# Recognizing a surface of strand and helix on a DUF1876 domain

The target, a DUF1876 domain-containing protein from Streptomycetaceae, presents a surface where strands meet helices and oily side chains lie among charged ones. A binder must cover the nonpolar patches while compensating any polar group that it strips of water. The structures and binding outcomes described here are all predictions, with no experiment behind them.

Target sequence: MPRTGEWSVRLYLFEEDRTTKARMVLDTGTASLTGHGSAQCRPEDVDVPEIGDELAGSRAMSDLAAQLMKTAYDDLDGVRASAHGRRRESDRPLGHPVT

Starting minibinder, 87 residues: QREITITFRLPAGSSPYAVLFLGFLMFFLLAVARRRGVTIDSEALNREFERSGLAETATSRREARRIARRFARRFLRRRGIPFEDDS

Predicted complex (target, then binder):
């Protein structure tokens, strides 16, 4: 295992009334990345509370994934980031929220 | 104000889809935990995740979600916790 290492991933969910906020943290041992997301749960979804959790979590996951791609290129310190590109940044903006 | 924390381990250099998979997995498990009032055994979950190799299988966001849902359902069934219909 030339690149032995371990990452930890945590998900935090916070609910306040009708708003769910999510924070997803990746800890690589040398760096820490955090993705954020939030969602409002409509009153008619009271019996299905996971709807707000799903939206907030999905947004946090997307945010973290985008940061992970960027960090892998700039490197997680000796991790095979190999960002030596390939990525032709054609037109995809980074970090844009997806609805 | 509820805060739920689950920690997973991934090999360094894991794909972003592996991260998405874990996020979806925790998302589905949180729904069950809230609905049934049960506690998820994080150590068992982490161990089964590591043995499954599933982080290597997702190649898209949709796949990560689908595989995570399937894993969560199976994990809960083995523990006697109904995933959806609660029967």
């Amino acid at each position: 295992m030339p690149r032995t290492g371990e990452w930890s991933v945590r998900l935090y969910l916070f609910e306040e009334d009708r708003t769910t906020k999510a924070r997803m943290v990746l800890d690589t041992g040398t760096a820490s990345l955090t993705g954020h997301g939030s969602a409002q749960c409509r009153p008619e979804d009271v019996d299905v509370p996971e709807i707000g959790d799903e939206l907030a979590g999905s947004r946090a996951m997307s945010d973290l994934a985008a940061q992970l791609m960027k960090t892998a290129y700039d490197d997680l310190d000796g991790v095979r980031a190999s960002a030596h590109g390939r990525r032709r940044e054609s037109d995809r903006p980074l970090g844009h929220p997806v609805t | 104000q509820r805060e739920i924390t689950i920690t997973f381990r991934l090999p360094a250099g894991s794909s972003p889809y592996a991260v998405l998979f874990l996020g979806f997995l925790m998302f589905f498990l949180l729904a069950v935990a809230r609905r049934r009032g049960v506690t998820i055994d994080s150590e068992a979950l982490n161990r089964e995740f590591e043995r499954s190799g599933l982080a290597e299988t997702a190649t898209s966001r949709r796949e990560a979600r689908r595989i995570a849902r399937r894993f969560a359902r199976r994990f809960l069934r083995r523990r006697g916790i109904p995933f959806e219909d609660d029967s």

Every edit is in the binder, and each mutant is compared with the parent sequence, the best design up to that point. The first parent has no reliably modelled position on the target.

## 1. L10F + V19S + L20R

Relative to the parent sequence, L10F + V19S + L20R weakens the predicted association. The edits enlarge a side chain in the binder's first strand and make two positions in its first helix polar. Neither design docks convincingly, so contacts cannot explain the decline.

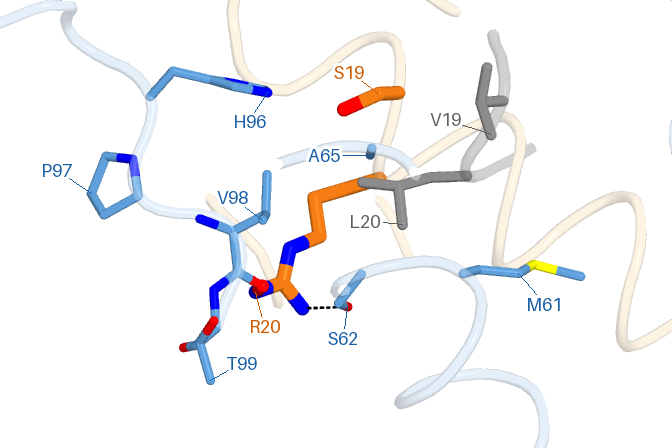
L20R and V19S with target M61, S62 and A65; in close-ups, old side chains are gray, new ones orange and target residues blue. Here and below, any dashes link polar atoms that lie close in one sampled model; the description keeps to bonds found in a majority of the models.

## 2. R9Y + L20F + L30Y + R61W

R9Y + L20F + L30Y + R61W appears neutral for computed binding. Four new aromatic rings, spread over a strand and two helices, still yield no defined complex. The parent stays.

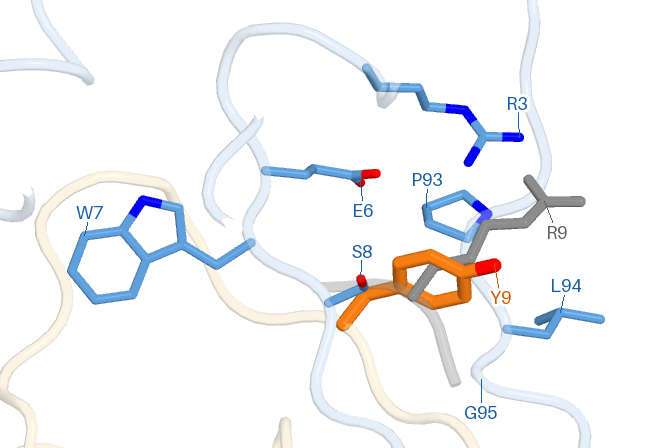
R9Y with target E6, W7 and S8.

## 3. I4V + F27R

The predicted effect of I4V + F27R is probably negligible. Shortening a strand side chain and replacing a helix ring with a cation leaves the binding mode unresolved, and neither edit is kept.

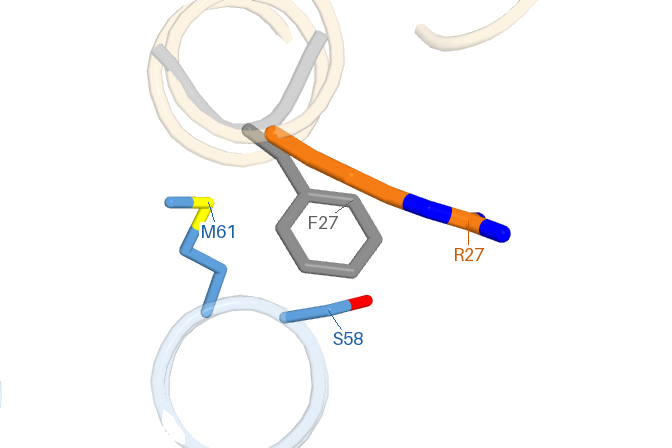
F27R with target S58 and M61, the old binder overlaid on the new pose.

## 4. I4Y + L10G + F27Q + R34Y

Following I4Y + L10G + F27Q + R34Y, modelled affinity is roughly maintained. With docking still uncertain, the tie says little about what these strand and helix positions prefer. The parent is unchanged.

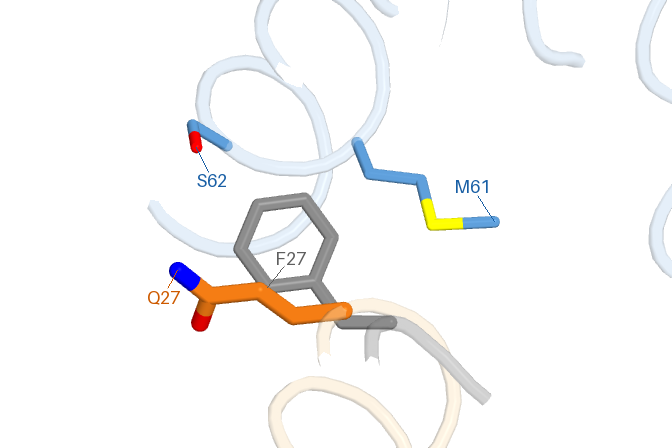
F27Q with target M61 and S62, the old binder overlaid on the new pose.

## 5. I6M + T7E + R9K + V19L

The I6M + T7E + R9K + V19L mutant is predicted to bind better and becomes the parent. A well-defined complex emerges, with the binder's first strand paired against a target strand.

Binder M6 hydrogen-bonds to target L11, backbone to backbone. Binder E7 forms a salt bridge with target R10 and a hydrogen bond with target S8, while binder K9 lies against target E6. From the helix, binder L19 reaches target M69. Complementary side chains plausibly fix the alignment of the strands, though no edit can be credited alone.

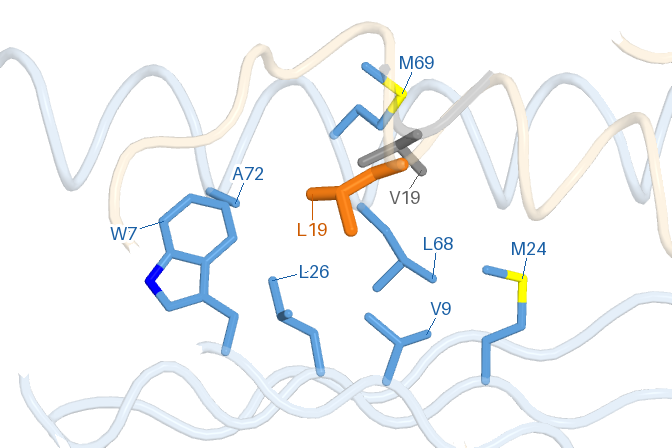
V19L with target W7, V9, L68 and M69.

## 6. L10Q + P16K + R69Y

L10Q + P16K + R69Y lowers predicted affinity, and the docking becomes uncertain. In the parent, binder L10 pairs with the backbone of target W7, binder P16 rests on target M69 and Y73, and binder R69 has no lasting contact. Polar replacements at 10 and 16 may suit these nonpolar surroundings poorly.

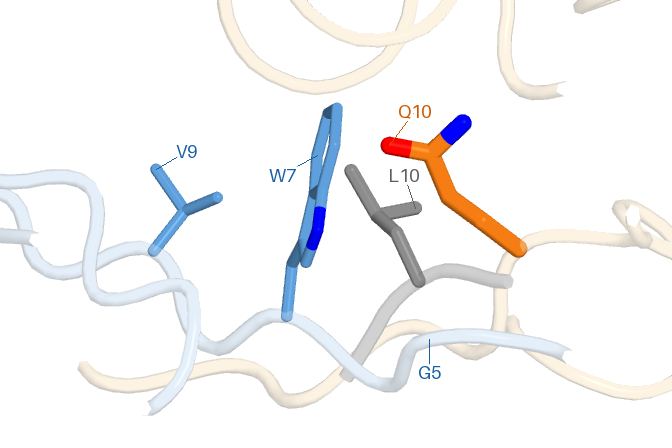
L10Q with target G5, W7 and V9.

## 7. L20F + R61P

Against the parent, L20F + R61P leaves the predicted association about the same. Binder position 20 shifts along the target helix, from A65 and M69 to M61, S62 and A65, while binder position 61 stays out of steady contact. Binder R35 gains a salt bridge to target E50 without evident benefit. Neither edit is kept.

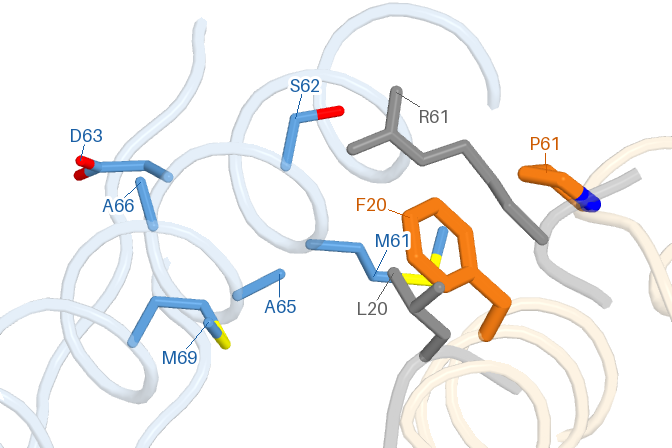
L20F and R61P with target M61, S62, A65 and M69.

## 8. R2E + F8H + L10S + L19F

R2E + F8H + L10S + L19F appears to compromise computed binding severely. No dependable complex remains. Binder R2 had formed a salt bridge with target E15, which glutamate would repel. Binder F8 and L10 paired with target V9 and W7, and both become polar, while a ring replaces the leucine touching target M69. Any of these could contribute.

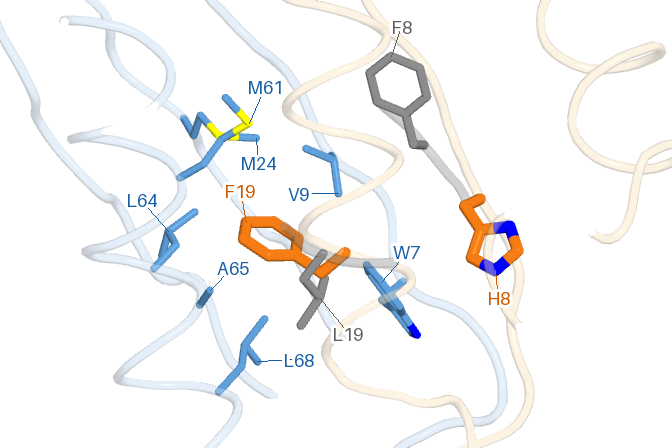
L19F and F8H with target W7, V9, M61 and L68.

## 9. R2N + L20I

R2N + L20I probably makes no difference to predicted binding. Binder N2 keeps the backbone bond to target E15 but loses the salt bridge, suggesting that this ion pair is dispensable. Binder I20 touches target M61 and A65 instead of A65 and M69. The parent stands.

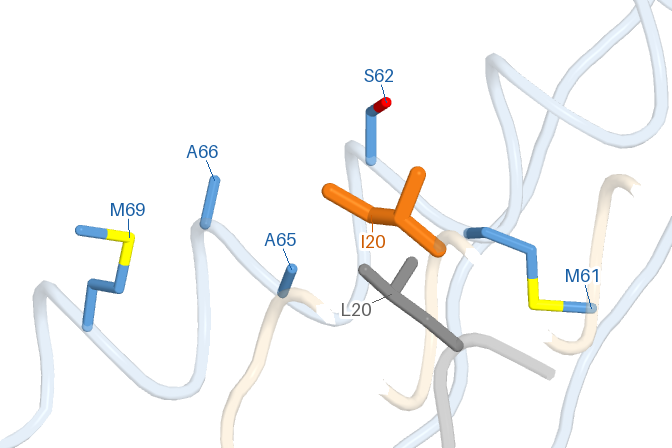
L20I with target M61, A65 and M69.

## 10. I4V + R69K

Modelled affinity holds steady after I4V + R69K, and the parent is retained. Binder V4 preserves the backbone hydrogen bond to target L13, which needs no particular side chain. Binder position 69 remains outside the interface.

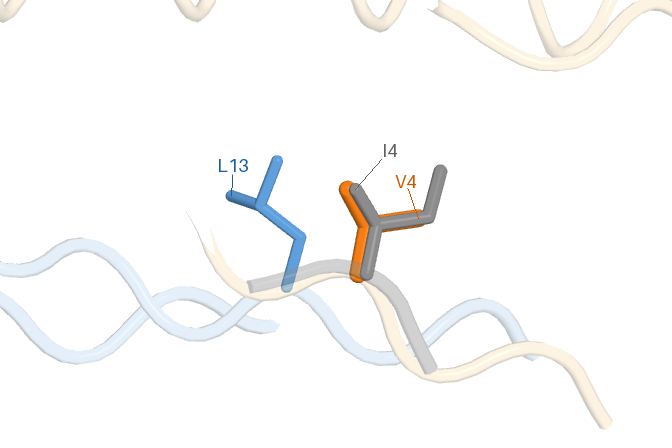
I4V with target L13.

## 11. A12F + S15W + P16Y

The A12F + S15W + P16Y mutant is predicted to bind far worse, and its placement becomes unreliable. In the parent, binder A12 bonds to the backbone of target G5 and nestles against G5 and W7. Binder S15 has no steady partner, and binder P16 touches target M69 and Y73. Three large rings may crowd this turn from strand into helix.

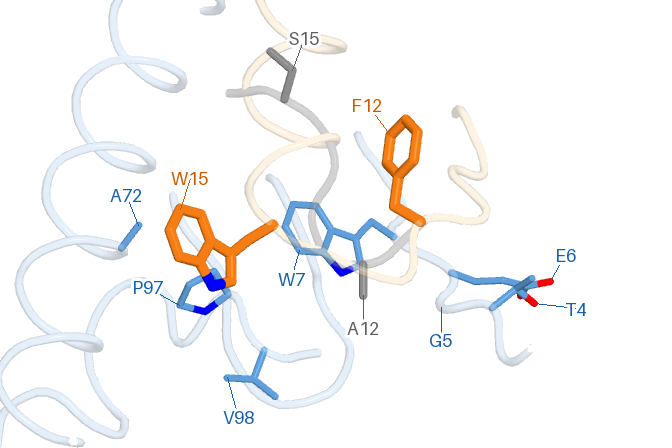
A12F and S15W with target G5, E6 and W7.

## 12. L10D + L19Q + F28L

Predicted affinity drops sharply with L10D + L19Q + F28L, and the defined complex disappears. Binder F28 had no stable contact, so suspicion falls on the new charge beside target W7 and the amide replacing leucine against target M69. Every mutant that makes binder position 10 polar has lost the docking, though always alongside other edits.

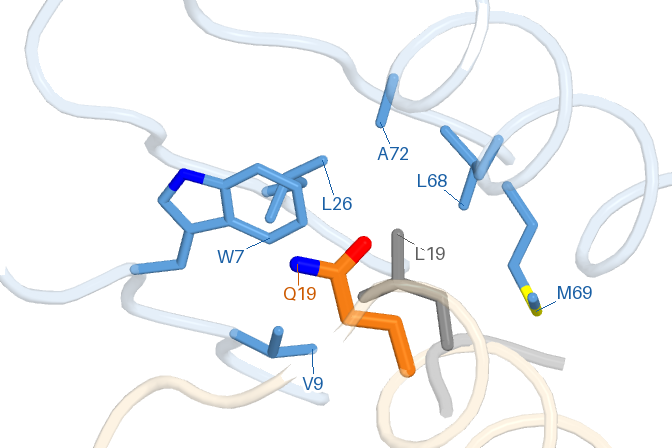
L19Q with target W7, V9, L68 and M69, the mutant overlaid on the earlier design's pose.

## 13. T5S + F8L

Relative to the parent, T5S + F8L strengthens the predicted association and is carried forward. Binder S5 keeps threonine's contact with target Y12 and adds a hydrogen bond to target R10. Binder L8 retains the backbone bond to target V9 but gives up the ring's contact with target L11, and binder M26 now meets V9. Smaller side chains may let the strand and helix settle more closely.

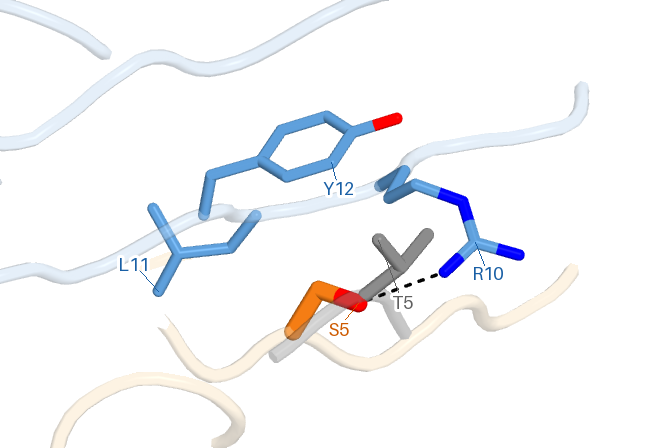
T5S with target R10, L11 and Y12.

## 14. L10I + S14A + F27L

L10I + S14A + F27L appears to boost computed binding and gives the next parent. Binder L27 keeps phenylalanine's contacts with target L13, E54, G57 and M61 and adds L11 and D53, so leucine may fit better between the target's strand and helix. Binder I10, a good strand former, preserves the backbone bond to target W7. Like serine before it, binder A14 only grazes target W7 and Y73.

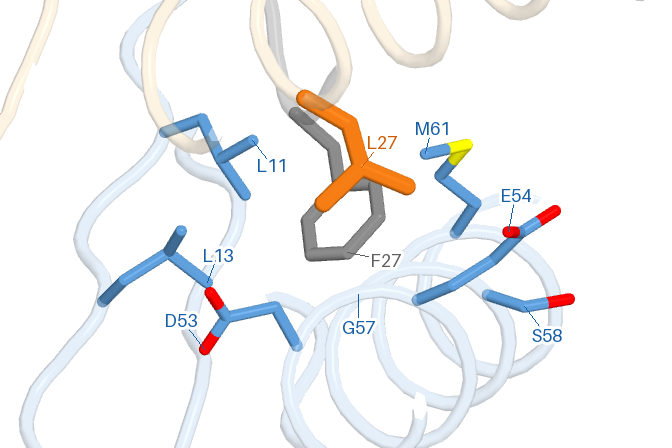
F27L with target L11, L13, D53, E54 and M61.

## 15. R2Y + S5R + S15N + L19M

R2Y + S5R + S15N + L19M probably brings a large loss in predicted binding. Binder R5 replaces the hydrogen bond to target R10 with a nearby like charge, a plausible cause. Binder M19 trades target W7 and Y73 for V9 and L68, and binder N15 stays peripheral. Binder Y2 bonds to the backbone of target E15, but binder E3 loses its salt bridge to target R23.

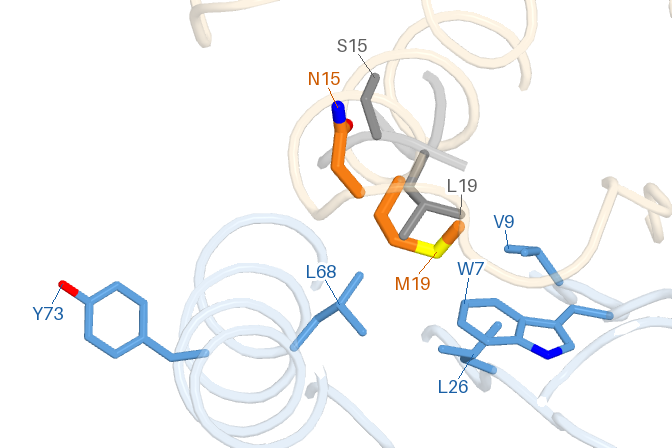
L19M and S15N with target W7, V9, L68 and Y73.

## 16. I4R + L20Y + A31R

Following I4R + L20Y + A31R, modelled affinity increases, and this mutant becomes the parent. Binder R4 keeps the backbone bond to target L13 and adds salt bridges to target E15 and D53. Where alanine only brushed target D53, binder R31 lies against target E50 and pairs with E54. Both cations suit this acidic patch.

Binder Y20 extends leucine's contact with target M61 to S62 and A65 and hydrogen-bonds to S62. The three contributions cannot be separated.

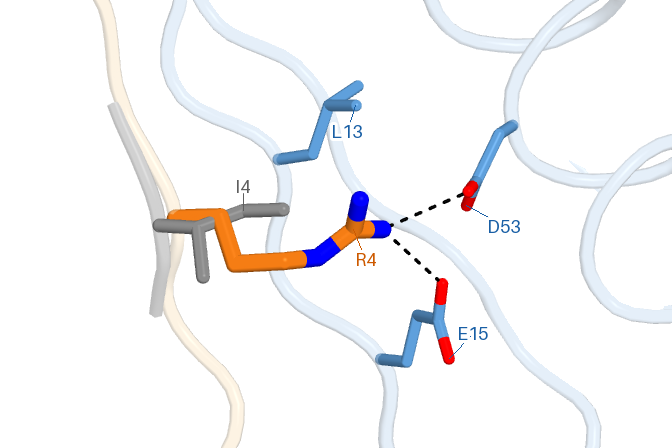
I4R with target L13, E15 and D53.

## 17. R36H + D86P

The R36H + D86P mutant is predicted to bind about as well as the parent and is set aside. Neither binder position, one in the first helix and one in the tail, contacts the target steadily before or after.

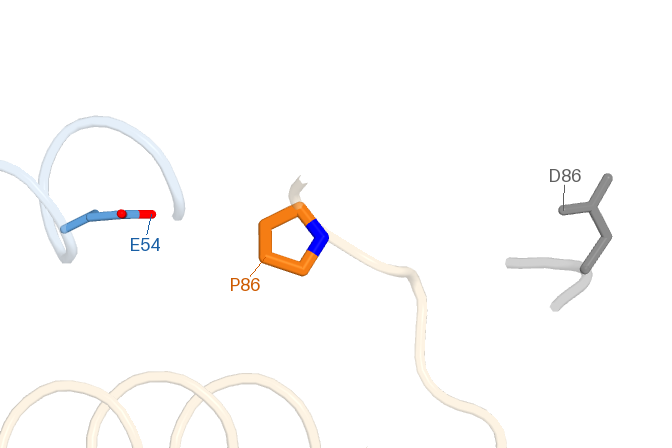
D86P with target E54, the old binder overlaid on the new pose.

## 18. E7K + L8M + A14G + Y20Q

With E7K + L8M + A14G + Y20Q, predicted affinity is reduced. Binder K7 turns the salt bridge with target R10 into a likely repulsion and loses the hydrogen bond to target S8. Binder G14 no longer touches target W7, and binder Q20 gives up the bond to target S62 and most of tyrosine's packing. Binder M8 keeps its backbone bond to target V9. The decline may reflect several of these losses.

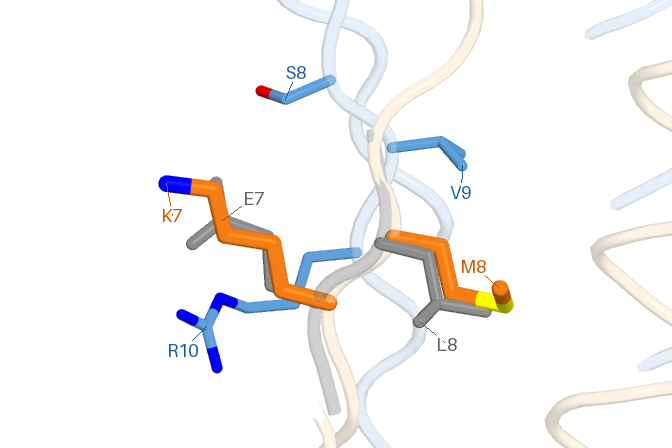
E7K and L8M with target S8, V9 and R10.

## What the target asks of a binder

The best design overall is mutant 16, which also carries the edits of mutants 5, 13 and 14. It is predicted to bind far better than the starting design, through a confidently modelled interface.

Final sequence: QRERSMELKIPAGASPYALYFLGFLMLFLLRVARRRGVTIDSEALNREFERSGLAETATSRREARRIARRFARRFLRRRGIPFEDDS

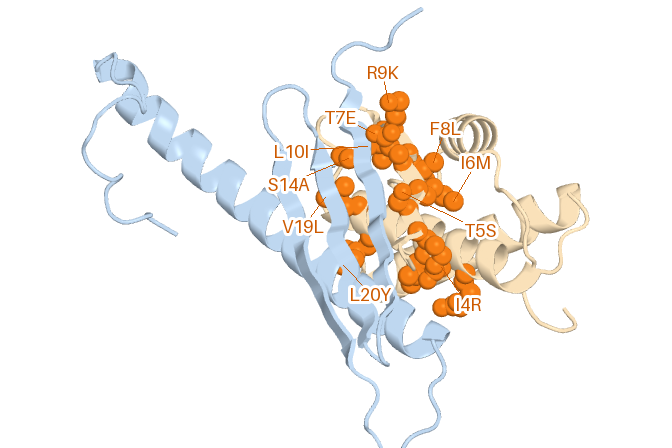
The final complex, with the target pale blue, the binder pale orange and side chains that differ from the start as orange spheres.

The predictions favor a paired strand as the foundation: binder positions 4, 6, 8, 10 and 12 bond to the backbone of target L13, L11, V9, W7 and G5. Aliphatic side chains suit binder positions 8 and 10, and alanine suits the turn at 12 and 14. Facing target R10, the preferred binder residues are a small hydrogen-bonding one at 5 and an acid at 7.

The binder's first helix supplies nonpolar cover. Its L19, L22, M26, L27 and L30 together meet target V9, L11, L13 and L64, while its Y20 offers a ring and a hydroxyl to target M61, S62 and A65. Binder arginines at 4, 31, 34, 35 and 65 complement the acidic cluster of target E15, E50, D53 and E54.

Although they rest on combined edits, the predictions argue against cations facing target R10, polar residues at binder positions 10 and 19, and bulky rings in the turn between the binder's first strand and helix.